# Mutations in a minibinder for Giardia Sm D3

The target was small nuclear ribonucleoprotein Sm D3 from Giardia intestinalis.

Target sequence: MTITAPIQLLFEAIDMCVSVETRTGSIYEGKLVSVEPTLSVTISNCTITHPTGQKETAQTVMLRGSEVRFVSVPNALVDSPVLKQGNRKI

Starting binder sequence: QNAFIYPFKGKLRILPLYGVKDDKDDLAVFLSVIKEMSKKDRKLFKKMMKRNKKYYREFRKILEKFFKEVEQ

This is the structural model for those sequences.
Amino acid sequence: MTITAPIQLLFEAIDMCVSVETRTGSIYEGKLVSVEPTLSVTISNCTITHPTGQKETAQTVMLRGSEVRFVSVPNALVDSPVLKQGNRKI
Amino acid sequence: QNAFIYPFKGKLRILPLYGVKDDKDDLAVFLSVIKEMSKKDRKLFKKMMKRNKKYYREFRKILEKFFKEVEQ
């Protein structure tokens, strides 16, 4: 089984501040703690912004990959070597 | 896992394509994002695709198909 570039990039973003938008439109911002090959992610010190504008906080949130619309990571990762090296589909 | 990686508004976005069962929703989001990209974002995206040809090969085929169907 080969780890693909999206998973490798997310591993590089561990301990960085990321933003995850879910398919419901809620935005989860916080420190990326872990990533699973299914694209499930765990975020700590999370601020949750709902589509209504309401905000919540949570110490730890786990989001299943199927609920993730996209993950935004720091722009510095655009130059990551994982995108320049070969990768394979799992 | 397949995901689409693209630059957008000073961030790098990772868009899972097969994390949900509705592939058409993912493609619709992708097309909407391309439409809203700035000229700078599109330029950077073209550079990323050229630098990472293996990773973007399958996405390029899909894009060409949809552009052909949309252009009439």
């Amino acid at each position: 089984m080969t780890i693909t570039a999206p998973i490798q990039l997310l591993f590089e973003a561990i301990d960085m501040c990321v933003s995850v938008e879910t398919r419901t439109g809620s935005i989860y911002e916080g420190k990326l703690v872990s990533v699973e090959p299914t694209l499930s992610v765990t975020i700590s010190n999370c601020t949750i912004t709902h589509p209504t504008g309401q905000k919540e906080t949570a110490q730890t949130v786990m989001l299943r990959g199927s609920e993730v619309r996209f993950v935004s990571v720091p722009n510095a990762l655009v130059d990551s070597p994982v995108l320049k090296q070969g990768n394979r589909k799992i | 896992q397949n995901a689409f990686i693209y630059p957008f508004k000073g961030k790098l976005r990772i868009l899972p394509l097969y994390g949900v069962k509705d592939d058409k929703d993912d493609l619709a989001v992708f097309l909407s994002v391309i439409k809203e990209m700035s000229k700078k974002d599109r330029k950077l995206f073209k550079k990323m695709m050229k630098r990472n040809k293996k990773y973007y090969r399958e996405f390029r085929k899909i894009l060409e198909k949809f552009f052909k169907e949309v252009e009439q």

All structures and binding outcomes here were predicted by computation, and only experiments could confirm them.

## D to L at position 26

The first candidate changed D to L at position 26, in the binder's first helix, and scored above the starting design. Neither residue made a lasting contact with the target, so the interface offered no explanation. Leucine favors helices more than aspartate does and may have steadied the fold. This candidate became the working design.

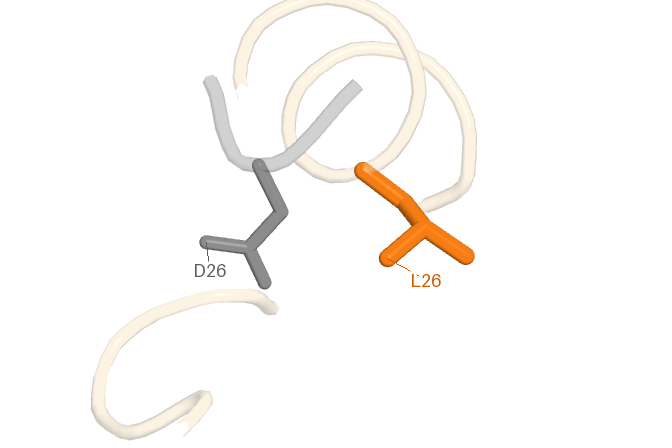
D to L at position 26, with the old side chain gray and the new one orange; target residues, blue in close-ups, were too distant to draw. Only one of the repeated predictions is pictured each time, with dashes for its possible hydrogen bonds; the description keeps to bonds found in a majority of the models.

## F to A at position 66

Changing F to A at position 66, in the third helix, lifted the score far above the working design. Neither side chain engaged the target, and binder N2 lost its contact with target T4. The contacts did not explain the gain, though removing a bulky ring may have let the helices settle differently. The mutation was kept.

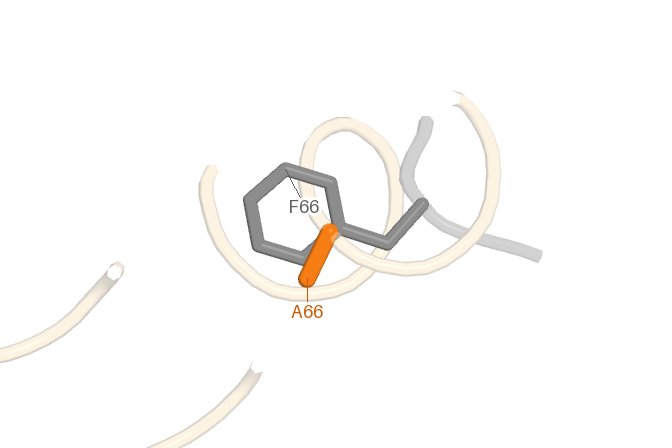
F to A at position 66, with no target residue near enough to draw.

## D to N at position 22

With D to N at loop position 22, the candidate scored level with the working design. The mutation removed a negative charge while preserving size, at a site that had no regular target contact before or after. It was not kept.

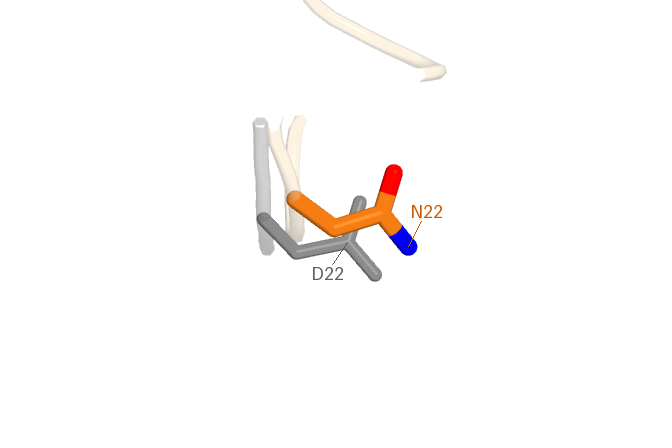
D to N at position 22, with no target residue within drawing range.

## K to N at position 11

The mutation of K to N at position 11, in the second strand, left the score about the same and was set aside. Lysine had grazed target S72, V73, P74 and N75, and asparagine still grazed the last three. Neither length nor positive charge appeared important here.

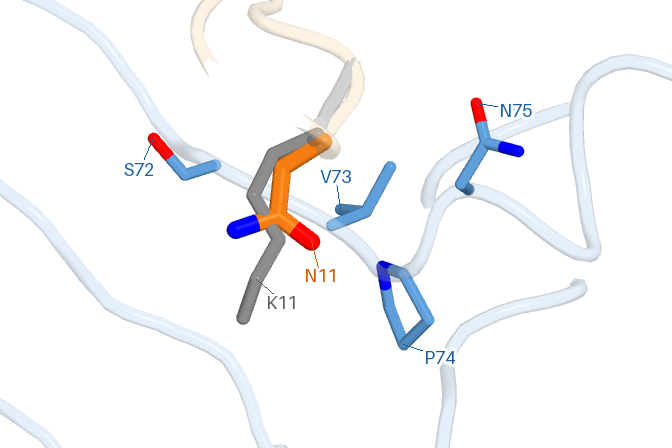
K to N at position 11, beside target S72, V73, P74 and N75.

## K to I at position 54

In the third helix, K to I at position 54 scored on a par with the working design. Lysine had rested against target Q85 and hydrogen-bonded to its backbone. Isoleucine, whose side chain cannot form that bond, only brushed target K84 and G86. The Q85 contact thus seemed dispensable, though lysine stayed.

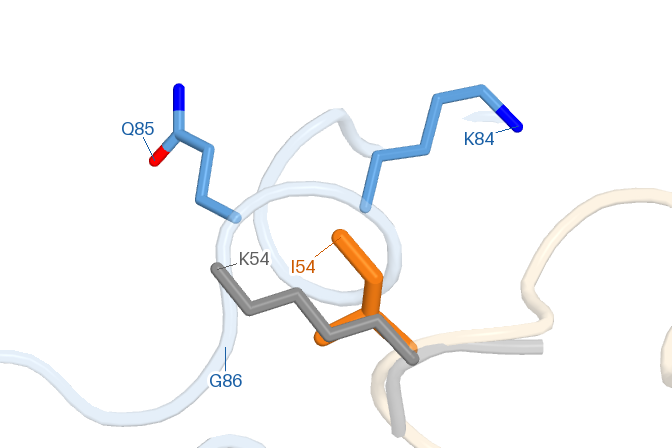
K to I at position 54, with target K84, Q85 and G86.

## L to W at position 15

The candidate carrying L to W at position 15, in the second strand, scored far below the working design and was dropped. Both residues touched target R69 and F70 only lightly, but other contacts shifted. Binder P16 left target V68, binder Y18 moved its hydrogen bond from the backbone of target T38 to that of G65, and binder N52 lost its bond to target K84. Binder R51 gained a salt bridge to target D79 but also approached the like-charged K84. The large indole probably disturbed how the binder sat.

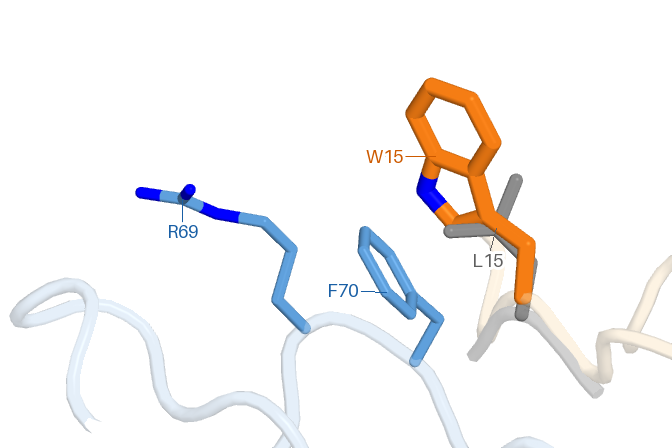
L to W at position 15, next to target R69 and F70.

## I to Y at position 5 and R to D at position 51

Together, I to Y at position 5 in the first strand and R to D at position 51 in the second helix scored far below the working design. Tyrosine kept isoleucine's contacts with target P6 and L9 and added A5, while binder I14 gained target V73. However, the hydrogen bond from the backbone of binder residue 51 to target K84 disappeared, as did contacts from binder N52 to K84 and binder Y55 to target L83. Either a crowded ring or the charge reversal could have been responsible, and neither mutation was kept.

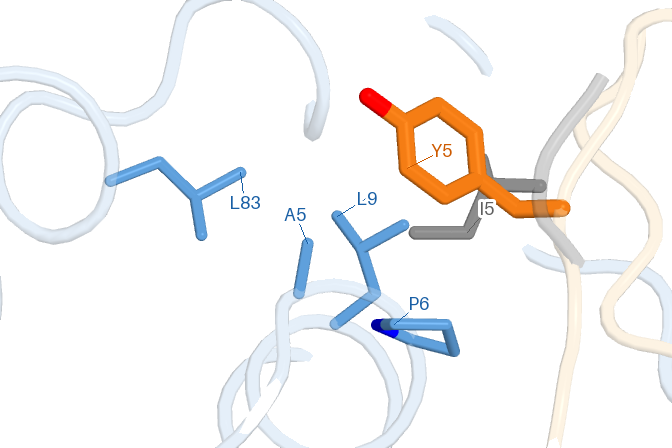
I to Y at position 5, among target A5, P6, L9 and L83.

## K to H at position 11 and Y to S at position 55

Pairing K to H at position 11 with Y to S at position 55 gave a candidate that scored above the working design. Histidine made the same glancing contacts as lysine. In the third helix, tyrosine had lain against target A5, P6 and L83, whereas the small serine hydrogen-bonded to the L83 backbone. Binder N52 shifted its bond with target K84 to that residue's backbone, and binder I14 lost contact with target L9. A closer polar fit may have helped, although this pair alone could not assign the credit. Both mutations were carried forward.

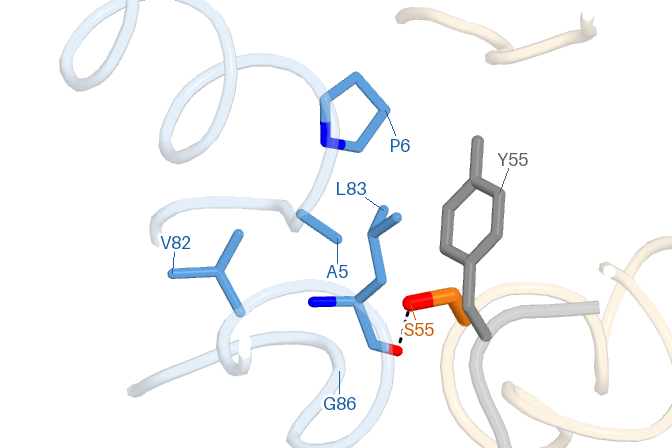
Y to S at position 55, with target A5, P6, V82, L83 and G86.

## R to V at position 51

Mutating R to V at position 51, in the second helix, made no real difference to the score. The long cationic side chain and the short hydrophobic one each only skimmed target K84, suggesting that the charge contributed little. Arginine remained.

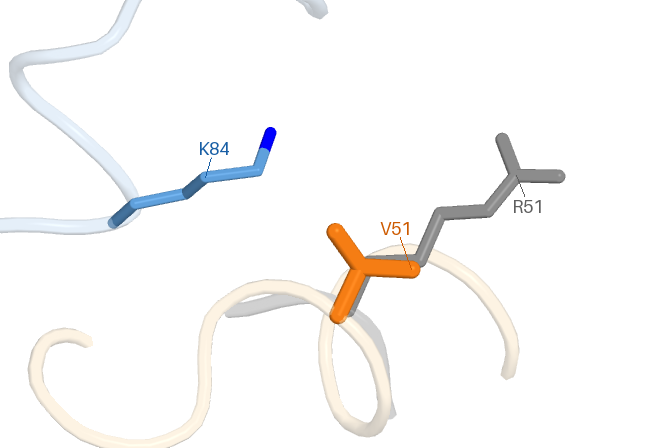
R to V at position 51, near target K84.

## R to Q at position 51

At the same site, R to Q at position 51 roughly tied with the working design and was not adopted. A faint contact with target K84 became a hydrogen bond from glutamine's backbone, with no evident benefit to predicted binding.

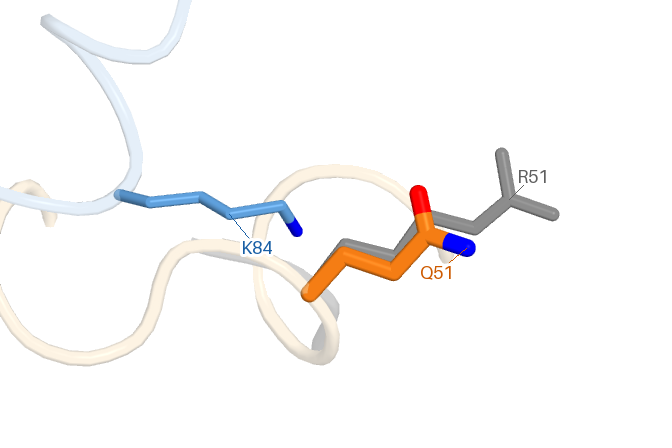
R to Q at position 51, alongside target K84.

## I to E at position 14 and N to Y at position 52

A candidate combining I to E at position 14, in the second strand, with N to Y at loop position 52 scored far below the working design and was discarded. Binder I14 had pressed against target L10 and paired its backbone with target V71. Binder N52 had contacted target L83 and bonded to the K84 backbone. The mutant could not be placed reliably on the target, so its contacts were unknown. Burying a carboxylate in a hydrophobic patch was a plausible cause, but the bulky tyrosine could also have contributed.

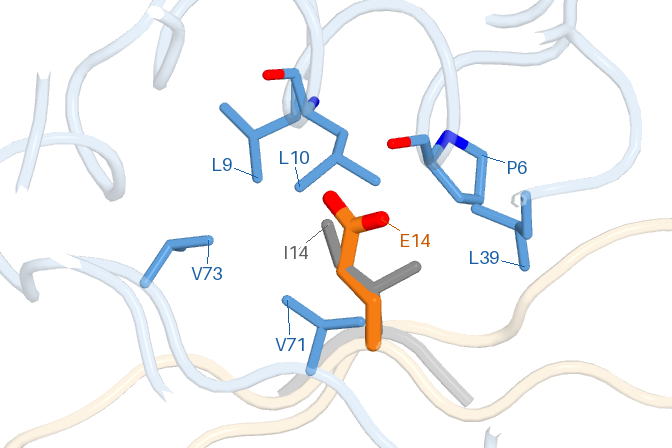
I to E at position 14, with target P6, L9, L10, L39, V71 and V73.

## K to R at position 54

The score held steady after K to R at position 54. Both long, positive side chains lay against target Q85, so this exchange in the third helix altered little chemically. The working design kept lysine.

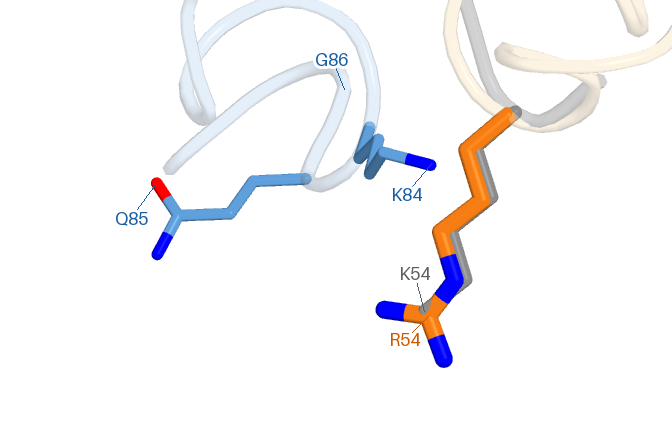
K to R at position 54, beside target K84, Q85 and G86.

## Y to F at position 18

Changing Y to F at loop position 18 produced a candidate that scored even with the working design. Without the hydroxyl, the hydrogen bond to the backbone of target T38 was lost, but the ring still met T38 and also reached L39. The bond was perhaps minor, or offset by the added packing. Tyrosine was retained.

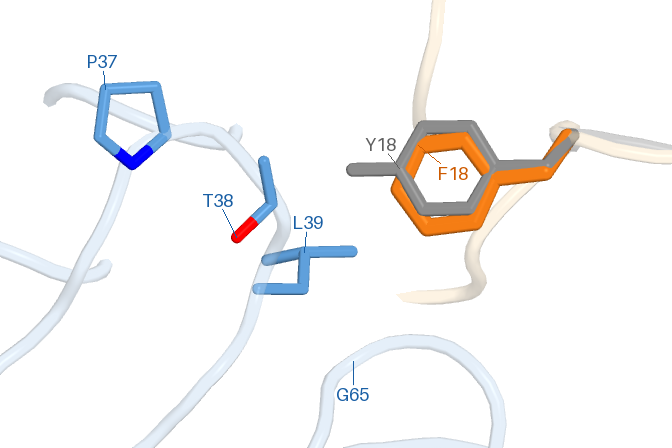
Y to F at position 18, with target P37, T38, L39 and G65.

## G to H at position 10 and L to H at position 12

With G to H at loop position 10 and L to H at position 12 in the second strand, the score fell far below the working design. Both histidines hydrogen-bonded to target N75, which glycine had only grazed. Binder H12 preserved the backbone pairing with target V73 and the contact with V78, but lost leucine's packing against L77.

Elsewhere, binder I5 lost target L9 and binder M48 lost target V78. Binder A3 moved from target P6 to I7, while binder I14 and Y18 gained target P6 and S66, respectively. The new contacts apparently could not repay the disrupted hydrophobic packing, though losing a flexible glycine may also have strained the loop. Both mutations were dropped.

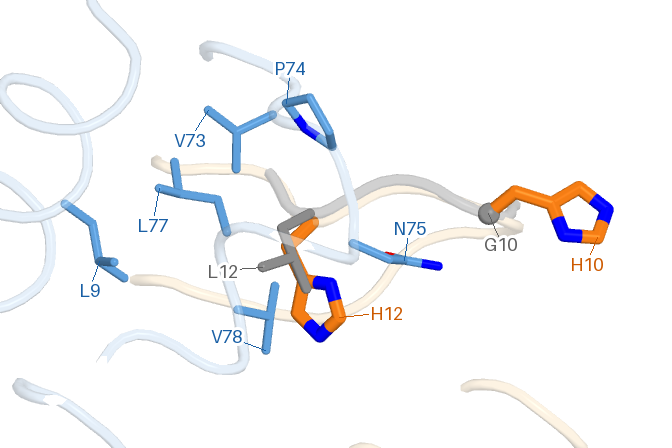
L to H at position 12 and G to H at position 10, with target L9, V73, P74, N75, L77 and V78.

## N to W at position 2

Near the binder's amino terminus, N to W at position 2 scored much like the working design and was not kept. Asparagine had brushed target T4, I7 and P37, while tryptophan found no stable partner. Binder Q1, I14 and P16 gained contacts with target L39, P6 and R69, respectively, and binder Y18 lost its bond to target T38, with little net effect.

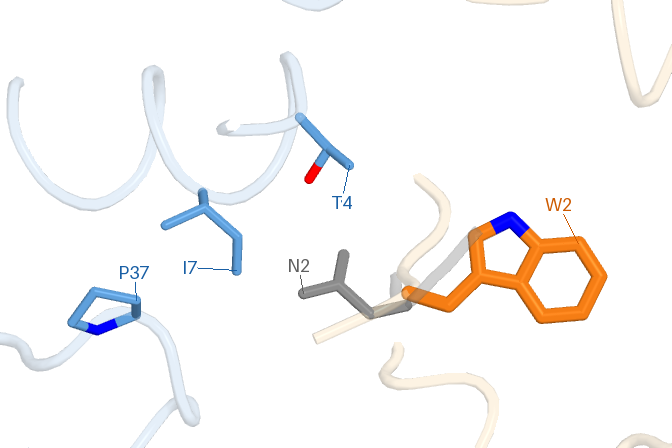
N to W at position 2, with target T4, I7 and P37.

## Y to W at position 18

The mutation of Y to W at position 18 scored neither clearly above nor below the working design. The larger ring kept contact with target T38, added L39 and G65, and hydrogen-bonded to the backbone of G65 in place of T38. This loop site seemed to accept various aromatic residues, and tyrosine stayed.

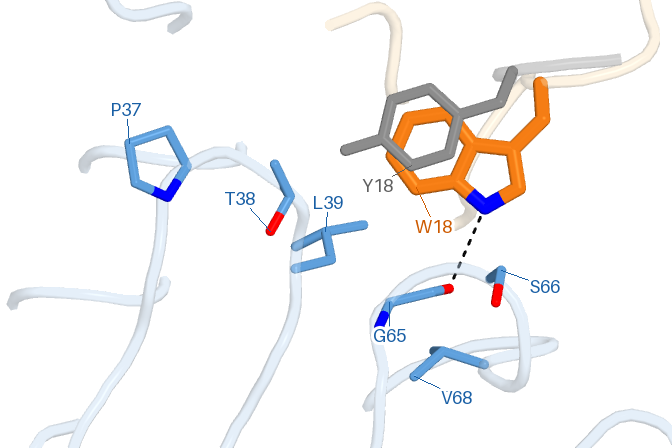
Y to W at position 18, among target P37, T38, L39, G65, S66 and V68.

## H to K at position 11

Reverting H to K at position 11 left the score essentially unchanged, and histidine remained. Both residues lightly touched target S72 through N75. Because this candidate still carried S55, it indicated that the earlier paired gain had come from Y to S at position 55.

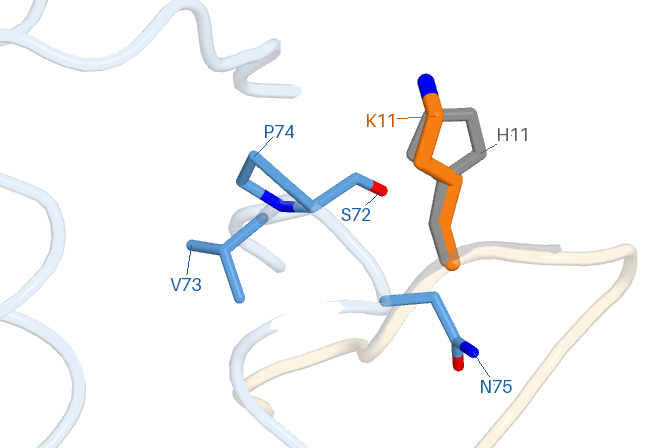
H to K at position 11, beside target S72, V73, P74 and N75.

## Q to D at position 1 and S to D at position 55

The combination of Q to D at position 1 and S to D at position 55 scored far below the working design and was rejected. At the binder's terminus, a light contact with target T4 extended to I7 and P37. Binder D55 lost serine's bond to the target L83 backbone and merely grazed A5 and V82. Binder M48, N52 and K54 lost interactions with target V78, K84 and Q85, respectively, although binder R13 gained target S72 and binder I14 regained target L9. A carboxylate cannot donate a hydrogen bond, which may explain the loosened helical contacts, but the two mutations were not tested separately.

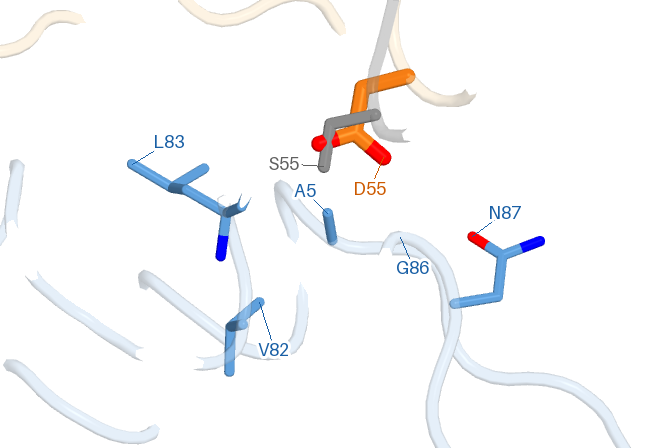
S to D at position 55, with target A5, V82, L83, G86 and N87.

## The resulting design

The best design overall scored far above the start. It carried D to L at position 26, F to A at position 66, K to H at position 11 and Y to S at position 55, and its interface was predicted with confidence.

Final binder sequence: QNAFIYPFKGHLRILPLYGVKDDKDLLAVFLSVIKEMSKKDRKLFKKMMKRNKKSYREFRKILEKAFKEVEQ

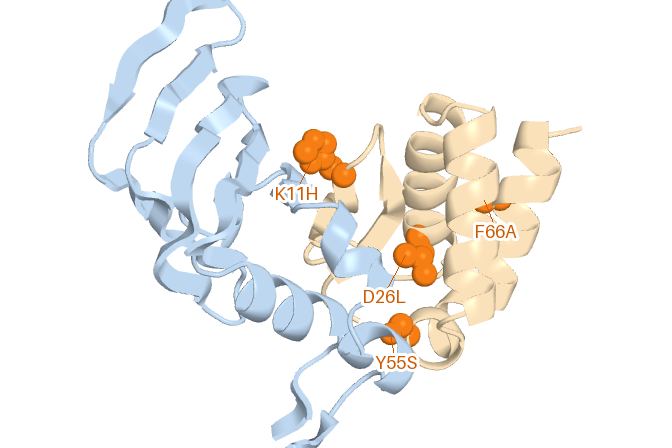
The whole final complex, with the target pale blue, the binder pale orange and side chains that differed from the start as orange spheres.

## What the target wanted from a binder

The predictions favored a strand paired with the target's own, with binder L12 and I14 bonded backbone to backbone to target V73 and V71. Nonpolar side chains surrounded this pairing: binder L12 met target L77 and V78, I14 met L10, A3 and I5 met P6, P16 met L39 and V68, and M48 met V78. Small, neutral polar residues, binder N52 and S55, bonded to the target backbone at K84 and L83. Away from the interface, the predictions preferred leucine at binder position 26 and especially alanine at 66.

Binder positions 2, 11, 22, 51 and 54 tolerated the single mutations tried, and position 18 accepted all three aromatic residues tested. The predictions argued against tryptophan at binder position 15. Less certainly, because these mutations came in pairs, they disfavored polar or charged residues at 12 and 14, bulky rings at 5, 10 and 52, and aspartate at 1, 51 and 55.